# Editing a minibinder against a lipocalin-like protein

The target is a lipocalin-like domain-containing protein from Flavobacteriaceae.

Target sequence: MKVWYCVFTVCLLLGCGSRVDPGALPQLNGYWEIEKVVFPDGSNKTYEVNTSIDFIEIKGQQGFRKKMQPQFDGTFNTSDDAEQFTVISVKNRLIMRYSNADNHWEETLVEITTDHFQVLSEDGVTYHYKRYEPLEMN

Starting binder: SSKIVKYTRLKILKRILEYAKKKGLVSPKDKKEFNDLGNQLLQMLAPDRPFTEEEEEEFEEILAEMIAILIKIFNQ

Here is the predicted structure of the unmutated complex.
Amino acid sequence: MKVWYCVFTVCLLLGCGSRVDPGALPQLNGYWEIEKVVFPDGSNKTYEVNTSIDFIEIKGQQGFRKKMQPQFDGTFNTSDDAEQFTVISVKNRLIMRYSNADNHWEETLVEITTDHFQVLSEDGVTYHYKRYEPLEMN
Amino acid sequence: SSKIVKYTRLKILKRILEYAKKKGLVSPKDKKEFNDLGNQLLQMLAPDRPFTEEEEEEFEEILAEMIAILIKIFNQ
Repeated sequence: MKVWYCVFTVCLLLGCGSRVDPGALPQLNGYWEIEKVVFPDGSNKTYEVNTSIDFIEIKGQQGFRKKMQPQFDGTFNTSDDAEQFTVISVKNRLIMRYSNADNHWEETLVEITTDHFQVLSEDGVTYHYKRYEPLEMN
Repeated sequence: SSKIVKYTRLKILKRILEYAKKKGLVSPKDKKEFNDLGNQLLQMLAPDRPFTEEEEEEFEEILAEMIAILIKIFNQ
């Protein structure tokens, strides 16, 4: 048996895809805009300019997500609507479970960094977010 | 134009206004006027579709108004 067959077999047995460290959850805090959506067929859509963004606040494993409209003066318009979520761990995966009055849905956290995060929907769509930078620069 | 180019032009004008604000050159009235026009341009960029010819002309007119405000500010 060739050595690289053994290496490949070991990687398949150990490889469960990428894992998001629960210690990264605080990095979800802040403002995010959609960058790219990847559909199950491999096609994608990239976003050039967004007038709606997401605000996320998370403490521990409980949080909410809320749509906001940045204004040219650096303020935000918002509604009272927010989607509550709980992060749960299932088979070494972090899952954001959202709920509102009559609906529940889930997204799997695929990546969290300081400047990006990715989620996989139940429909197999991958959403790529980048951290929102306000028009008023430092 | 692409919307990325339009958005970049808008960001450049915002940076110029911020510079003028740091120099104490911007009245509250001029700031409000400038920001209101900027919001109009942001709203025009929002739809996920190409600009019509009419929208192209309107964008350039509003952008020209924003530039005129900056010229006024720096000529005081």

All structures and binding outcomes here are computed predictions, with no experimental measurements behind them.

## Round 1: Lys3Glu, Phe34Trp, Met66Tyr

With Lys3Glu, Phe34Trp and Met66Tyr, one in each binder helix, predicted affinity decreases. In the starting design, Lys3 grazes target Glu48 and Val49, while Phe34 and Met66 rest against target Phe72. The variant cannot be placed reliably. Larger rings may crowd Phe72, or the new acid may repel Glu48, but the effects cannot be separated.

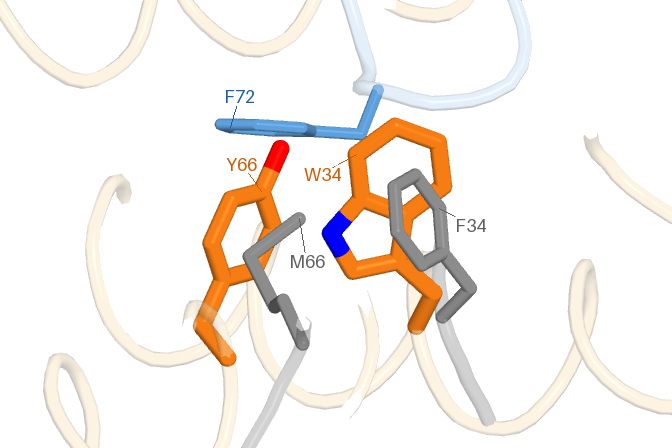
Phe34Trp and Met66Tyr beside target Phe72, with old side chains in gray, new ones in orange and target residues in blue. Throughout, dashed lines are the polar contacts of just the one model drawn; the description keeps to bonds found in a majority of the models.

## Round 2: Lys14Asn, Glu18Tyr, Leu42Ile

Lys14Asn and Glu18Tyr in helix 1, with Leu42Ile in helix 2, come out far ahead in the prediction and are carried forward.

Asn14 keeps the lysine's hydrogen bond to the target backbone at Phe72, adds one at Glu136 and touches Leu135. Tyr18 still lies against target Glu136 but no longer brings a negative charge close to it. The binder backbone at both positions now bonds to target Asn138. Ile42 keeps target Phe72 and gives up Leu135. Nearby, binder Leu17 and Lys21 reach Asn138, and Lys21 bonds to the backbone of target Met137. Less repulsion and more hydrogen bonding plausibly explain the gain, though the credit belongs to the set.

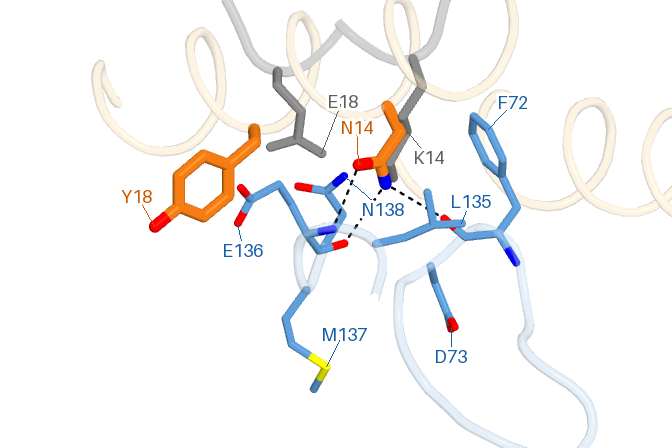
Lys14Asn and Glu18Tyr with target Phe72, Asp73 and Leu135 through Asn138.

## Round 3: Asn14Glu

Asn14Glu sharply decreases predicted affinity relative to the best design so far. No dependable bound arrangement emerges. Asparagine's amide can donate hydrogen bonds to backbone carbonyls, whereas a carboxylate cannot, and the added charge probably sits badly beside target Glu136.

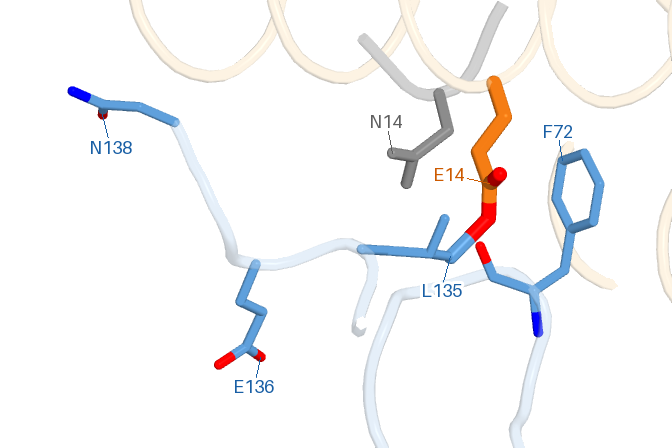
Asn14Glu among target Phe72, Leu135, Glu136 and Asn138.

## Round 4: Lys3Arg

Predicted affinity increases with Lys3Arg, near the start of helix 1, and the edit is kept. Where lysine only brushes target Glu48 and Val49, arginine lies against Val49 and hydrogen-bonds to its backbone. Its longer reach and guanidinium donors seem to suit this loop, outweighing a lost contact between binder Leu45 and Val49.

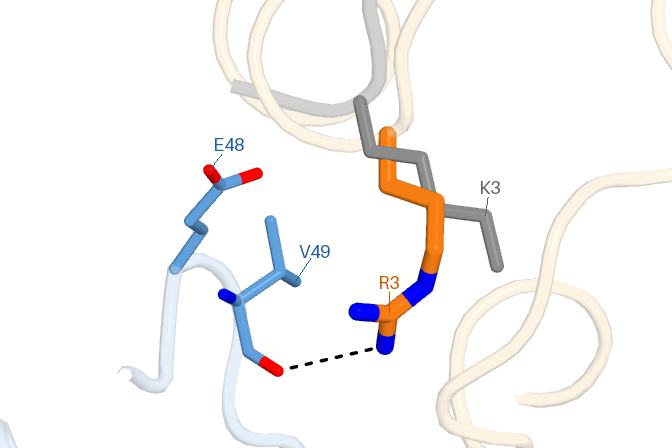
Lys3Arg next to target Glu48 and Val49.

## Round 5: Asn35His

Asn35His, in helix 2, comes out far behind in the prediction. Histidine keeps the contact with target Asp73 and adds Phe72, while binder Tyr7 and Arg15 gain target Leu135 and Met137, respectively. However, binder Asn14 stops packing against Leu135 and Glu136, and its hydrogen bond moves from the backbone of Glu136 to that of Leu135. That disturbance may cost more than the new contacts return.

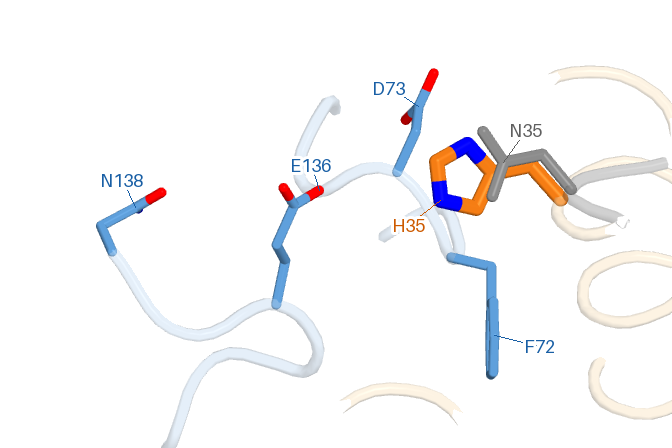
Asn35His with target Phe72, Asp73, Glu136 and Asn138.

## Round 6: Leu45Phe

Leu45Phe, late in helix 2, leaves predicted affinity about unchanged and is not kept. Leucine skims target Val49 and Thr51; phenylalanine settles onto Val49, and binder Ile42 gains target Gln71. Meanwhile, binder Arg3 loses its packing against Val49, Ala46 against Thr51 and Lys31 against target Asn138, so the changes appear to cancel.

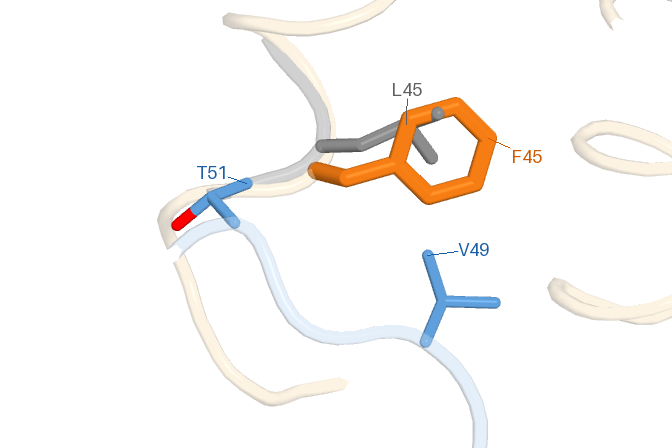
Leu45Phe near target Val49 and Thr51.

## Round 7: Asn14Ala

A large decrease in predicted affinity follows Asn14Ala. Alanine touches only target Phe72, and the position's hydrogen bonds vanish. Binder Leu17, Tyr18 and Lys21 also lose contacts along target Glu136 to Asn138. Since alanine adds neither charge nor bulk, this suggests that the amide itself helps hold that segment against helix 1.

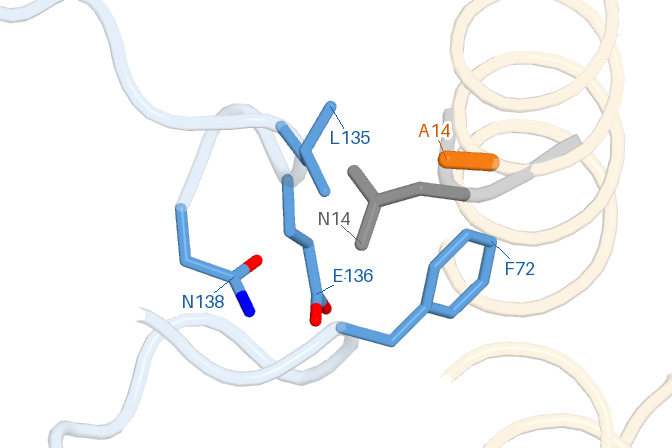
Asn14Ala facing target Phe72, Leu135, Glu136 and Asn138.

## Round 8: Arg15Lys, Leu17Ser, Gly38Val

Arg15Lys and Leu17Ser in helix 1, plus Gly38Val in helix 2, put the design far behind in the prediction. Beforehand, Leu17 leans on target Asn138, while Arg15 and Gly38 scarcely reach target Glu136 and Phe72, respectively. The variant's placement is uncertain. Serine may remove useful packing, or valine may not fit where glycine does.

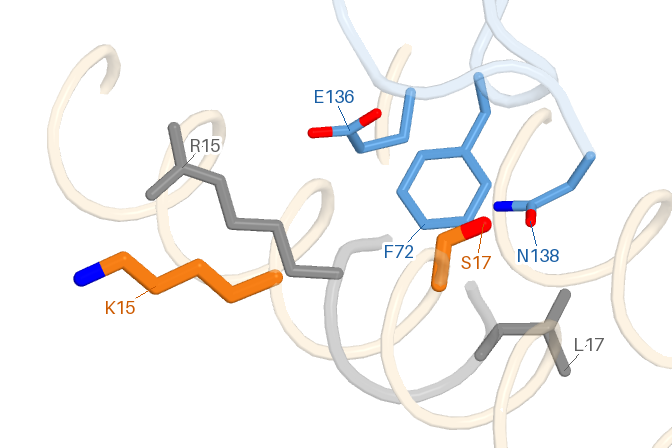
Leu17Ser and Arg15Lys, overlaid on the earlier design's pose, with target Phe72, Glu136 and Asn138.

## Round 9: Leu17Phe, Ile42Ala, Met66Ala

Predicted affinity decreases steeply with Leu17Phe, Ile42Ala and Met66Ala. The modelled complex is too uncertain to show new contacts. Ile42 and Met66 both flank target Phe72, so shortening them probably strips hydrophobic cover from that ring, although the larger residue 17, near target Asn138, could also contribute.

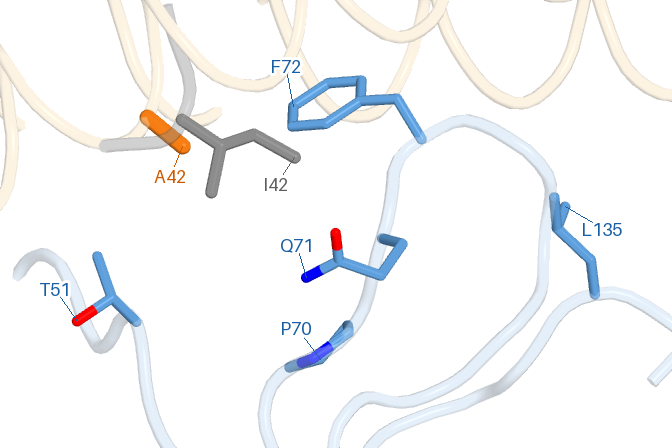
Ile42Ala with target Thr51, Pro70, Gln71, Phe72 and Leu135.

## Round 10: Ile4Val

Ile4Val, in helix 1, comes out roughly level in the prediction, and Ile4 stays. Both side chains rest against target Glu48, so isoleucine's extra carbon appears to matter little.

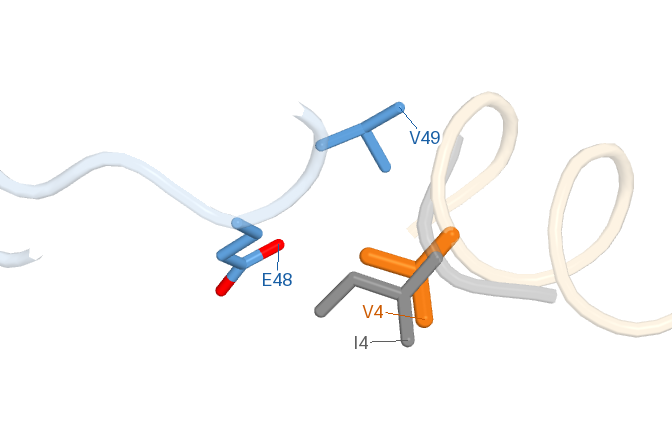
Ile4Val beside target Glu48 and Val49.

## Round 11: Leu13Trp, Tyr18Thr, Phe34Trp

Together, Leu13Trp, Tyr18Thr and Phe34Trp greatly decrease predicted affinity. In helix 1, Trp13 loses leucine's faint touch on target Phe72, and Thr18 hardly reaches target Glu136. Trp34 still meets Phe72. Binder Lys21 gains a salt bridge to Glu136, yet binder Asn14 undergoes the same rearrangement as in round 5. This again points to the Asn14 contacts, without showing which edit disturbs them.

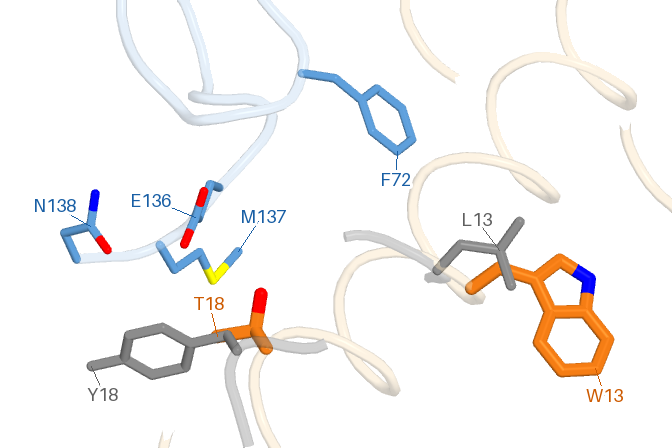
Tyr18Thr and Leu13Trp with target Phe72, Glu136, Met137 and Asn138.

## Round 12: Phe34Met

Phe34Met, in helix 2, comes out ahead in the prediction and joins the best design so far. Methionine makes only marginal contact with target Phe72, less than phenylalanine does. Elsewhere, binder Asn39 trades packing against Phe72 for packing and a hydrogen bond with target Gln71. Binder Lys31 bonds to the backbone of target Asn138, while the backbone of binder Asn14 releases that residue. The benefit seems indirect, perhaps because a flexible side chain lets helix 2 settle differently.

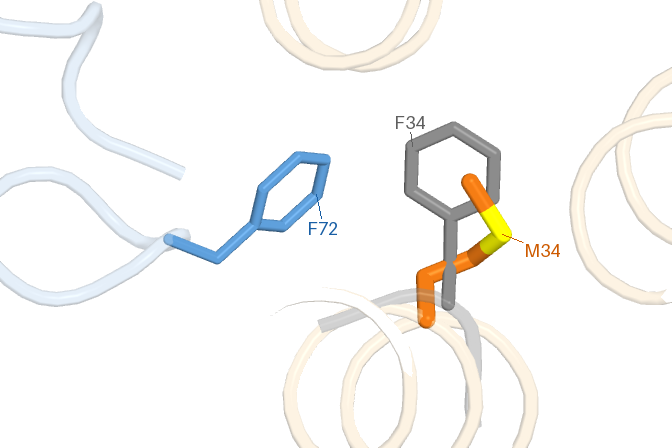
Phe34Met next to target Phe72.

## Round 13: Tyr7Thr, Lys11Leu, Asn14Asp

The helix 1 edits Tyr7Thr, Lys11Leu and Asn14Asp land far behind in the prediction. They alter the residues that meet target Val49, Leu135 and Glu136, and no trustworthy complex results. Aspartate has asparagine's size but swaps its donor group for a negative charge, making it a likely contributor given round 3, though it is not tested alone.

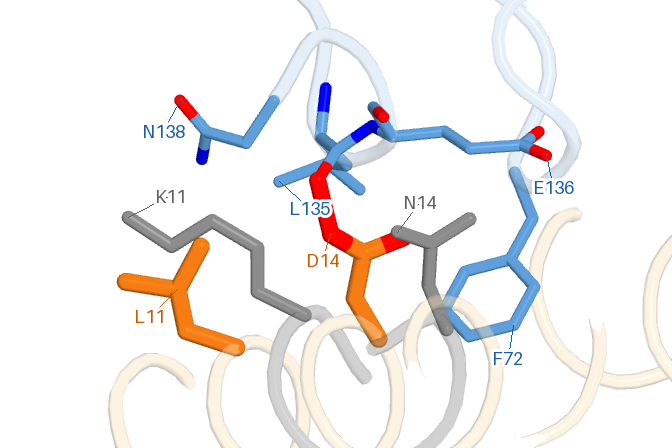
Asn14Asp and Lys11Leu with target Phe72, Leu135, Glu136 and Asn138.

## Round 14: Tyr7Phe, Ala46Glu, Asp48Tyr

Combining Tyr7Phe, Ala46Glu and Asp48Tyr decreases predicted affinity. Phe7 retains target Val49, and Glu46, in helix 2, retains target Thr51. In the following binder loop, Tyr48 lies against target Tyr47 and bonds to the backbone of target Glu48, but the aspartate's salt bridge to target Lys45 is gone. Losing that charge pair is a plausible cause, though the other edits may share the cost.

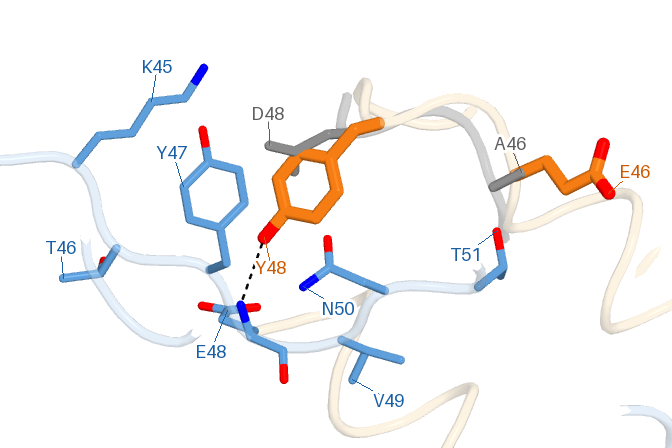
Asp48Tyr and Ala46Glu along target Lys45 through Thr51.

## Round 15: Tyr18Phe

Predicted affinity holds about steady with Tyr18Phe, so tyrosine remains. Phenylalanine preserves both the packing against target Glu136 and the bond from its own backbone to target Asn138. The hydroxyl looks dispensable.

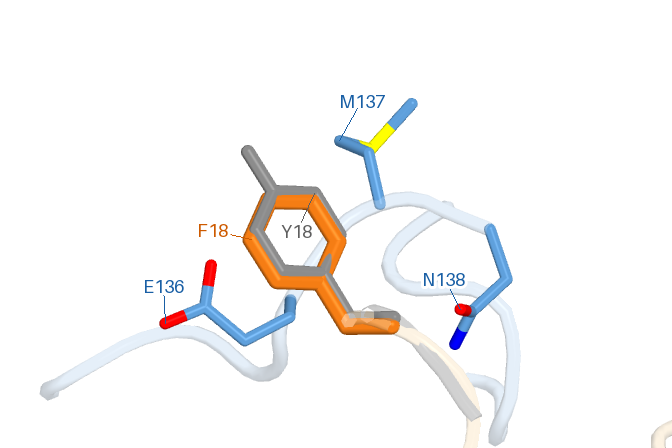
Tyr18Phe beside target Glu136, Met137 and Asn138.

## Round 16: Leu10Thr

Leu10Thr, in helix 1, brings a large decrease in predicted affinity. Leucine sits against target Phe72, and with threonine the binder finds no well-defined position. A shorter, more polar side chain probably covers the ring poorly, and its lower helix propensity may add to the loss.

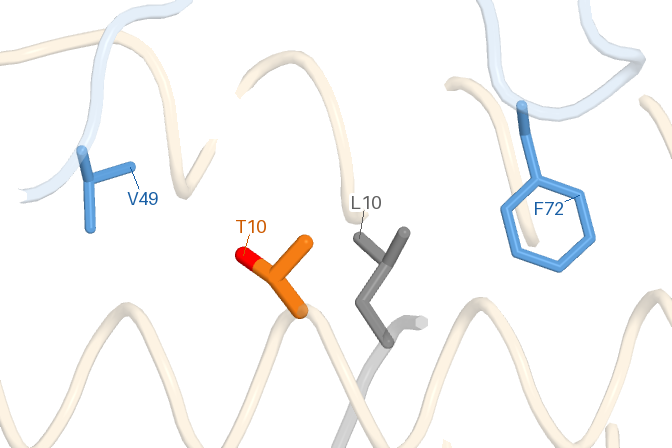
Leu10Thr, superimposed on the earlier design's pose, with target Val49 and Phe72.

## Round 17: Asn14Ala, Arg15Lys, Tyr18Asn

Asn14Ala, Arg15Lys and Tyr18Asn come out behind in the prediction. Ala14 touches target Phe72 and Leu135 without hydrogen bonds, Lys15 makes no lasting contact, and Asn18 keeps target Glu136 but loses the bond to Asn138. Binder Leu17 and Lys21 also let go of the target's end. The drop is milder than with Asn14Ala alone, but both the parent design and the accompanying edits differ, and the contacts do not settle why.

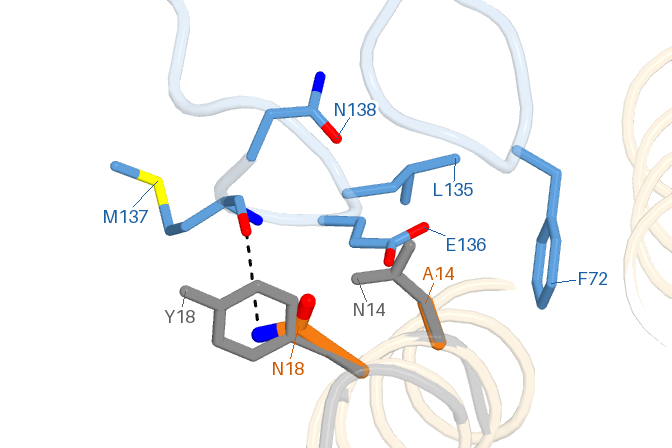
Asn14Ala and Tyr18Asn with target Phe72 and Leu135 through Asn138.

## The resulting design: Lys3Arg, Lys14Asn, Glu18Tyr, Phe34Met, Leu42Ile

The best design overall carries the edits from rounds 2, 4 and 12. It comes out far ahead of the start in the prediction, with a confidently modelled interface.

Final binder: SSRIVKYTRLKILNRILYYAKKKGLVSPKDKKEMNDLGNQLIQMLAPDRPFTEEEEEEFEEILAEMIAILIKIFNQ

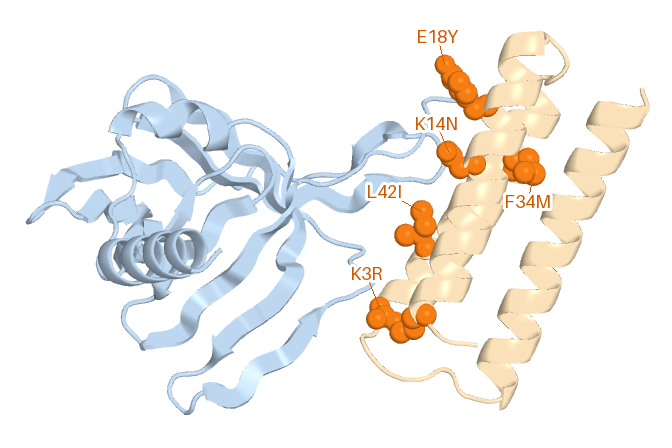
The final complex, with the target in pale blue, the binder in pale orange and side chains that differ from the start as orange spheres.

## What this target wants from a binder

The predictions favor hydrophobic cover for target Phe72 from binder Leu10, Ile42 and Met66, of which only Leu10 is tested alone. At nearby position 34, flexible methionine is preferred to phenylalanine, and tryptophan appears only in losing combinations.

Along target Leu135 to Asn138, they favor asparagine at binder position 14, whose neutral amide links the target backbone at Phe72 and Glu136. An uncharged aromatic ring, tyrosine or phenylalanine, suits position 18, with binder Lys11, Leu17, Lys21 and Lys31 supporting the same segment.

Elsewhere, the favored design has Arg3 bonding to the backbone of target Val49, Asn39 bonding to target Gln71 and an acidic residue 48 paired with target Lys45. Binder positions 4 and 45 tolerate the hydrophobic swaps tried.

The predictions argue against an acid or alanine at binder position 14, threonine at 10 and histidine at 35. Added contacts are not expected to help when they come at the expense of those made by Asn14.